# Design review: a minibinder against a Segatella copri nucleoid-associated protein

The target was a nucleoid-associated protein from Segatella copri, possibly a single domain of it.

Target sequence: MSHDENSSSSDAAYWYRDFLDLQELTSDEKNSTTSFKAVKKDLLEPIKKKHKQDYMLLRNRTIAYFRSEGEFDVEHFANVIIGSYVPYDQTLDINDLKAKCLKLPEKYNFDKKFTKKPEVIKDKFKDSIILTQDLELKIKQDIQDIDKVIVGGIDQGDKKYIKIYSEEGYNYASELKRP

Its site combined a helical face rich in aromatic and aliphatic side chains with two largely polar loops. The starting design was a helical minibinder of 72 residues.

Starting sequence: NSGYLYTPEDLRKAIREGQHYKAHKILKEIADELTDEEYQEALRIAEEHAKTKQGKKFYQILKMAYLIKKAQ

Computed backbone of the complex, before any changes:
Amino acid sequence: MSHDENSSSSDAAYWYRDFLDLQELTSDEKNSTTSFKAVKKDLLEPIKKKHKQDYMLLRNRTIAYFRSEGEFDVEHFANVIIGSYVPYDQTLDINDLKAKCLKLPEKYNFDKKFTKKPEVIKDKFKDSIILTQDLELKIKQDIQDIDKVIVGGIDQGDKKYIKIYSEEGYNYASELKRP
Amino acid sequence: NSGYLYTPEDLRKAIREGQHYKAHKILKEIADELTDEEYQEALRIAEEHAKTKQGKKFYQILKMAYLIKKAQ
């Protein structure tokens, strides 16, 4: 009641604020989920089968970017995050990926810049790798420099292995051999 | 952003950079303070940068806000 008379606002100015308050644009949360899904669908999934090693590395770089606090910027993501990546497989066309990335905001309708909200997309960061028919490695979150954390090797008998430095893994494996 | 007053230049910058959600938040804060000239400049920029559905919607919001203002 008293608001109208004491505010010194005109009736038209008040109605105008009501109009503006009722409008809804895609929030930072929705921008975060839509952009991550768009990158996954148009950049990552298409290369998964033919460029598996590059897929894994680019996915990790993507997750690291979306997980970090700050602003998403499609120009920065395309030119730096994707653009600075050196392919394992040289048939992968990085310039094509950059070009696809720059088209995503219009194609999937998200802002070119927005405040990232990692909390709303963190459950989509999971991945898994089948090692054998009985063993699976689950990657629960992004791993910074994953190529330095999961290291491939070949022993003297030409047997291929992966190496992961883990105190808990060591303790588990040591228990298996106890008399 | 948080804890600072916005200016008409902050609105124009957000529009140019494709930050349409932020541009809408800024507009809600300063709409009453914008002059006709500032509205018209923001409209010109918003029309130029209306490439996404989000940007086109922001442009329509800004146009309607200006028309309501002029109807006084």

Binder helices 2 and 4 lay against the target's helical Tyr16, Phe19 and Leu20, and reached the target loops around Leu25 and Asp111. All structures and binding effects described here were computed, and however plausible, none was measured. Each step modified the incumbent, the best design up to that point.

## Step 1: Tyr21→Ser and Lys25→Arg

With Tyr21→Ser and Lys25→Arg, the design was predicted to bind worse. In binder helix 2, Tyr21 had lain along the target from Leu25 to Asp28. Serine traded that packing for hydrogen bonds to target Asn31, Asp111 and the Thr26 backbone, while Arg25 gained a salt bridge to target Asp28. The polar links may not have repaid the lost ring, although the substitutions were not separated.

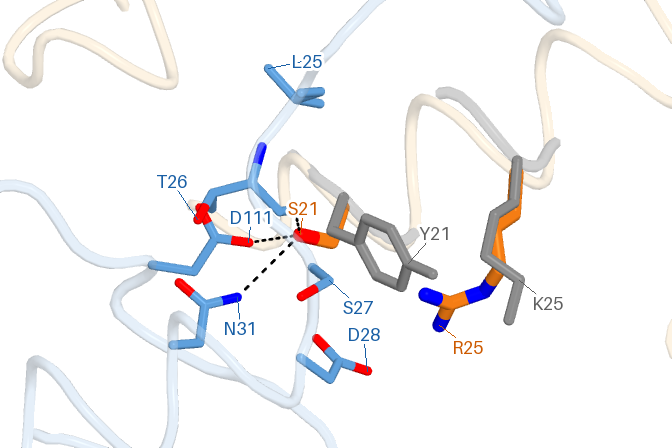
Tyr21→Ser and Lys25→Arg beside target Leu25 to Asp28, Asn31 and Asp111, with old side chains gray, new ones orange and target residues blue. These views use one predicted model apiece and draw its polar contacts as dashes; only those that persist from model to model count as bonds in the text.

## Step 2: Gln54→Asn

Gln54→Asn was expected to enhance affinity and was carried forward. In helix 4, glutamine had touched target Leu25 and Thr26 and hydrogen-bonded to Thr26 and Asn109. Asparagine kept the packing and the bond to the Thr26 backbone, and added packing and a hydrogen bond with target Asp111. The shorter amide probably fitted better between the loops. Elsewhere, binder Gln19 gained a bond to target Glu71, while some contacts with target Tyr16 lapsed.

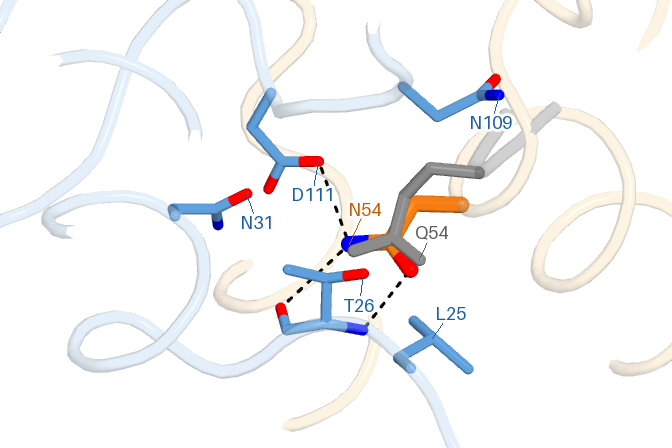
Gln54→Asn among target Leu25, Thr26, Asn31, Asn109 and Asp111.

## Step 3: His24→Lys

Predicted affinity decreased with His24→Lys. The helix 2 histidine had rested on target Gln23 and Leu25. Lysine retained both and added hydrogen bonds to the backbone of target Leu20 and Gln23. These richer contacts did not explain the loss, though confining a flexible, charged side chain may have been costly.

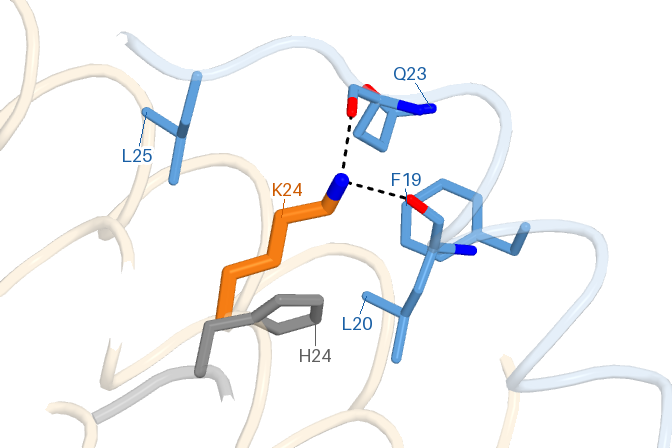
His24→Lys near target Phe19, Leu20, Gln23 and Leu25.

## Step 4: Glu17→Ser

Glu17→Ser left predicted affinity about the same, and the incumbent stayed. The helix 1 glutamate had formed a salt bridge with target Lys113, which serine only grazed. That ion pair apparently contributed little.

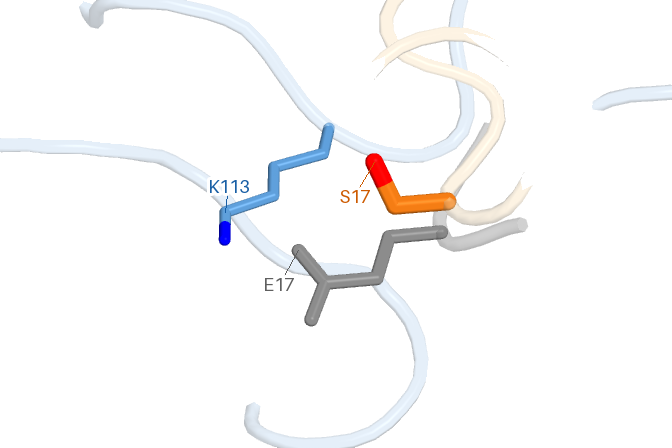
Glu17→Ser opposite target Lys113.

## Step 5: Ala65→Glu and Lys69→Met

Ala65→Glu with Lys69→Met brought a large predicted loss. In helix 4, Ala65 had just brushed target Phe19. Glutamate instead formed a salt bridge with target Arg17, and the binder shifted on the target. Neither residue at position 69 made a lasting contact. A charge beside the hydrophobic face may have disturbed the fit, but methionine could not be excluded as a cause.

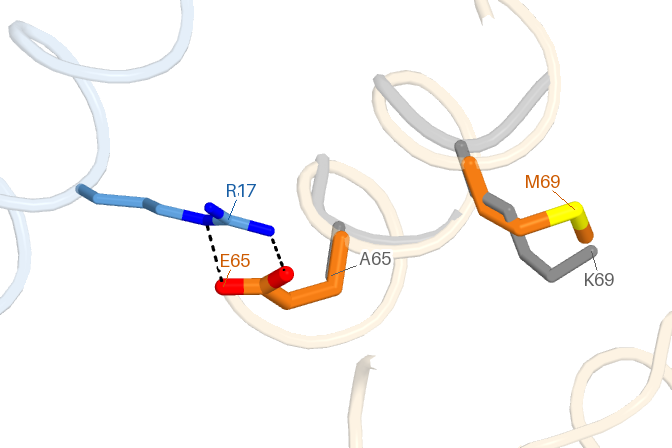
Ala65→Glu and Lys69→Met with target Arg17, the old binder superimposed on the new pose.

## Step 6: Tyr21→Phe

Tyr21→Phe was inferior to the incumbent by the score. Phenylalanine still covered target Thr26, Ser27 and Asp28 and kept the backbone hydrogen bond to Asp111, but no longer reached Leu25. The hydroxyl seemed to help seat the ring, even without a hydrogen bond of its own to the target.

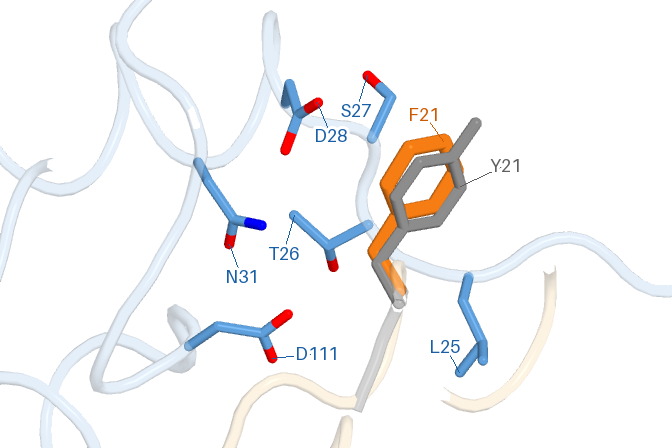
Tyr21→Phe against target Leu25 to Asp28, Asn31 and Asp111.

## Step 7: Lys57→Asn

Lys57→Asn was expected to reduce affinity sharply. From helix 4, lysine had lain across target Leu25 and hydrogen-bonded to the Glu24 backbone. Asparagine made only glancing contact with Leu25, and was probably too short for either role.

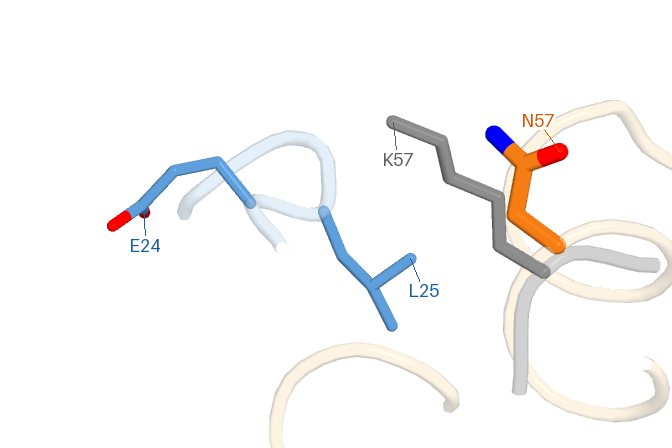
Lys57→Asn beside target Glu24 and Leu25.

## Step 8: Leu27→Lys

The Leu27→Lys variant was predicted to bind far worse. Neither side chain held a steady target contact in this comparison, yet the binder settled in a different position. Direct contacts offered no explanation, but a charge here may have upset the packing of helix 2 within the binder.

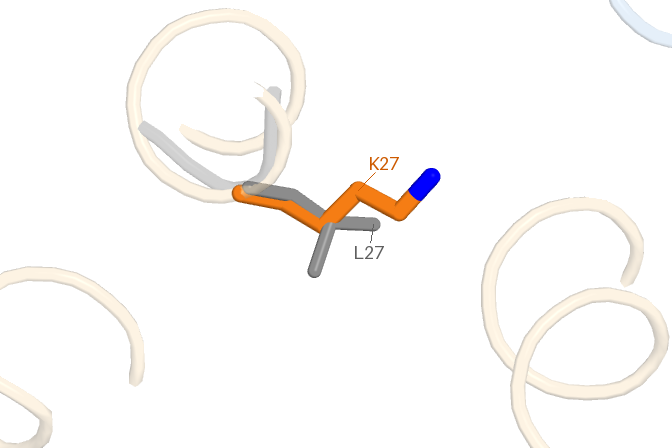
Leu27→Lys, with the old binder overlaid on the new pose and no target residue near enough to draw.

## Step 9: Tyr21→Phe and Asn54→Met

Predicted affinity decreased steeply when Tyr21→Phe was paired with Asn54→Met. Phenylalanine again lost target Leu25. Methionine lay against target Leu25, Thr26 and Asn109, but lacked asparagine's hydrogen bonds to Thr26 and Asp111. The drop exceeded that for Tyr21→Phe alone, suggesting that position 54 needed a polar group.

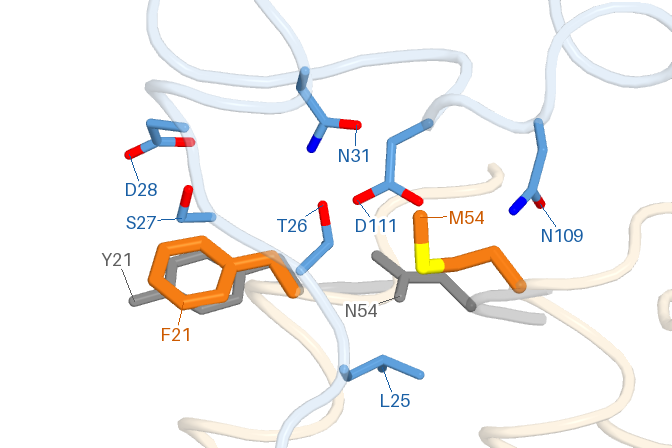
Tyr21→Phe and Asn54→Met among target Leu25 to Asp28, Asn109 and Asp111.

## Step 10: Tyr21→Leu

Tyr21→Leu was far inferior by the score. Leucine touched the same target stretch as tyrosine, Leu25 to Asp28, but the backbone hydrogen bonds from binder positions 20 and 21 to target Asp111 both disappeared. The branched side chain may have held the start of helix 2 out of register with that carboxylate.

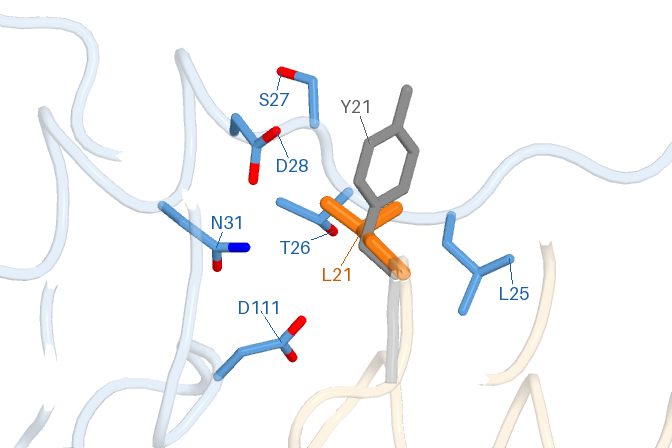
Tyr21→Leu alongside target Leu25 to Asp28, Asn31 and Asp111.

## Step 11: Tyr21→Thr and Lys53→Gln

A large predicted loss followed Tyr21→Thr and Lys53→Gln. Threonine hydrogen-bonded to target Asn31 and Asp111, but of tyrosine's packing partners it kept only Ser27. In helix 4, Gln53 preserved lysine's contacts with target Asn109. As with serine, lost loop coverage was the likelier cause, though it was not isolated.

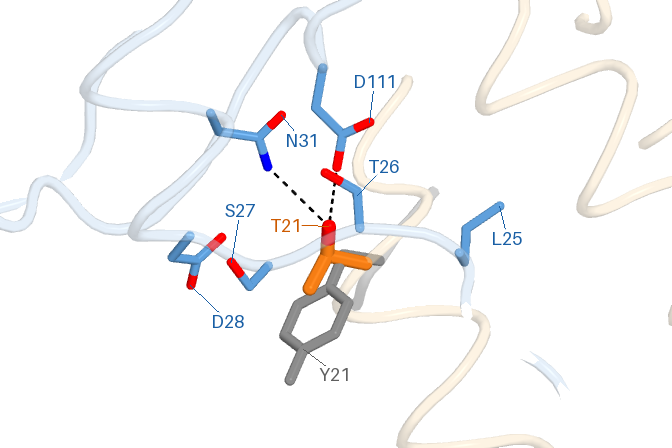
Tyr21→Thr near target Leu25 to Asp28, Asn31 and Asp111.

## Step 12: Asn54→Ser and Ile68→Phe

Asn54→Ser together with Ile68→Phe was predicted to bind far worse. Asn54 had bridged target Thr26 and Asp111, whereas Ile68, late in helix 4, had no persistent contact in the incumbent. The variant could not be placed reliably on the target, so its contacts and the cause of the loss remained uncertain.

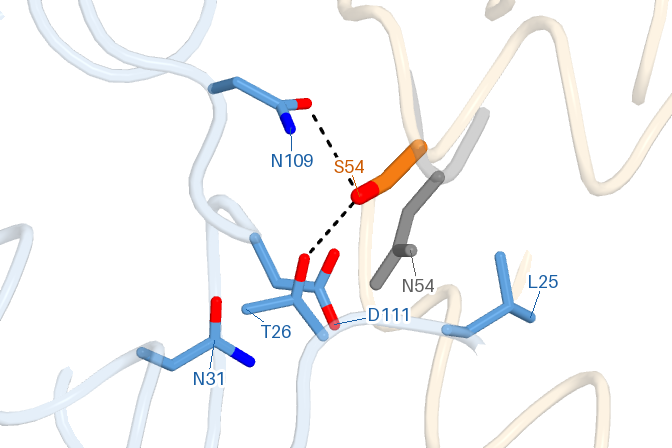
Asn54→Ser with target Leu25, Thr26, Asn31, Asn109 and Asp111.

## Step 13: Glu17→Ile and Lys28→Arg

Glu17→Ile and Lys28→Arg were jointly expected to reduce affinity greatly. Isoleucine still touched target Lys113 but could not form the salt bridge. In helix 2, Arg28 kept lysine's contact with target Leu20 and added a salt bridge to Asp21. Since serine at position 17 had been tolerated, the missing ion pair was not a sufficient explanation.

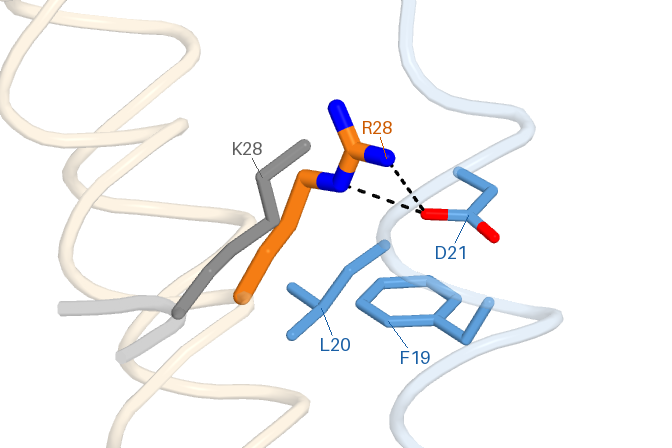
Lys28→Arg beside target Phe19, Leu20 and Asp21.

## Step 14: Leu27→Asn and Ala65→Glu

Leu27→Asn with Ala65→Glu proved far inferior by the score. Position 27 had no stable target contact before or after, and Glu65 found no partner in place of alanine's light touch on target Phe19. The result echoed earlier polar substitutions at both positions, without showing which mattered here.

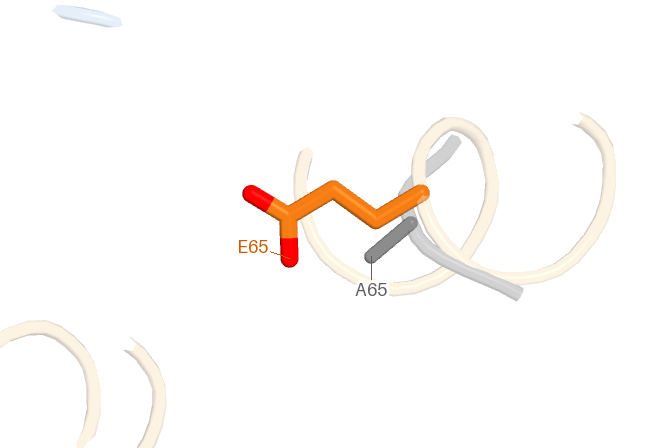
Ala65→Glu, with the old binder superimposed on the new pose and no target residue within drawing range.

## Step 15: Lys25→Arg and Ala31→Leu

Lys25→Arg and Ala31→Leu gave a predicted gain, and both joined Asn54 in the incumbent. In helix 2, Leu31 reached target Tyr16 and Leu20, where alanine had made no steady contact. Position 25 engaged the target neither before nor after. Added hydrophobic packing was the plausible reason, although leucine was never tested alone. Binder Asp32 also gained a hydrogen bond to target Tyr16, and Asn54 exchanged its bond to target Thr26 for bonds to Asn31 and Asn109.

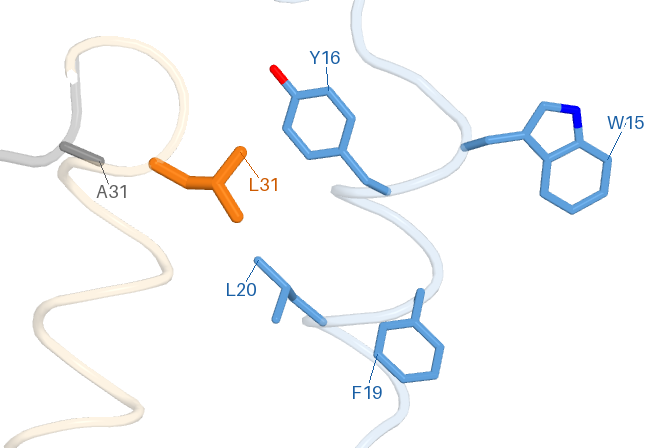
Ala31→Leu facing target Trp15, Tyr16, Phe19 and Leu20.

## Step 16: Lys57→Asn

On the new incumbent, Lys57→Asn decreased predicted affinity severely. The hydrogen bond to the target Glu24 backbone vanished, and contact with Leu25 became marginal. The recent substitutions evidently did not remove the need for lysine's reach.

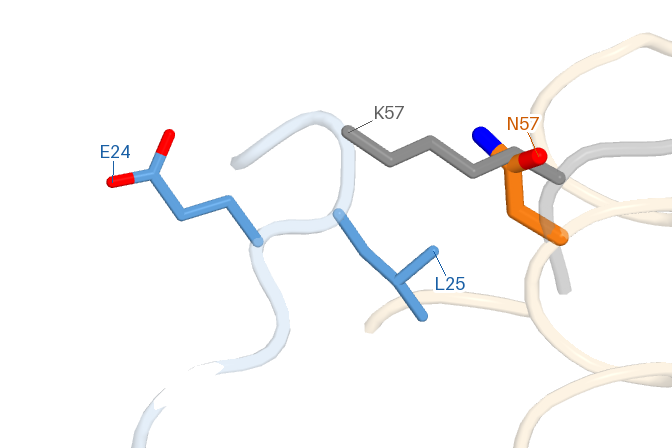
Lys57→Asn next to target Glu24 and Leu25.

## The design with Gln54→Asn, Lys25→Arg and Ala31→Leu

The best design came from step 15. It was predicted to bind far better than the start, and its interface was modelled with confidence.

Final sequence: NSGYLYTPEDLRKAIREGQHYKAHRILKEILDELTDEEYQEALRIAEEHAKTKNGKKFYQILKMAYLIKKAQ

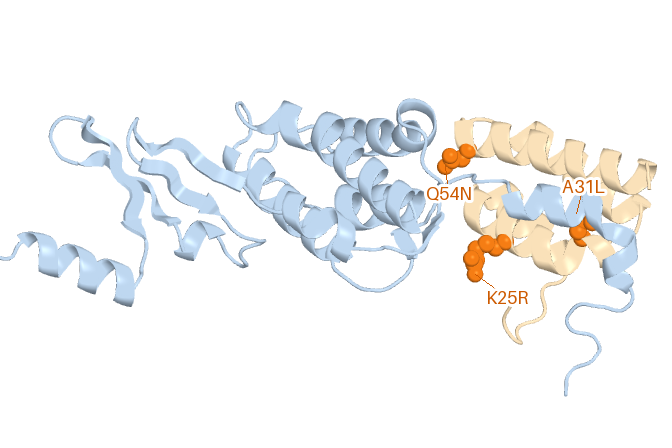
The whole final complex, with the target pale blue, the binder pale orange and side chains that differ from the start as orange spheres.

## What the predictions favored

At the target loops, the predictions favored tyrosine at binder position 21, covering target Thr26 to Asp28, with the backbone at positions 20 and 21 bonded to Asp111. They preferred a short amide at 54, between the loops, and a long lysine at 57, reaching the target Glu24 backbone. Histidine was preferred to lysine at 24, while position 17 tolerated serine.

Toward the target's helical face, they favored nonpolar binder residues: Leu27, Ala65 and Leu31, the last tested only alongside Arg25. The changes to avoid were replacing Tyr21, shortening Lys57, removing the amide at 54, and placing polar or charged residues at 27 or 65, though the evidence for 65 came only from paired substitutions. Extra hydrogen bonds or salt bridges were not, by themselves, a reliable sign of a predicted gain.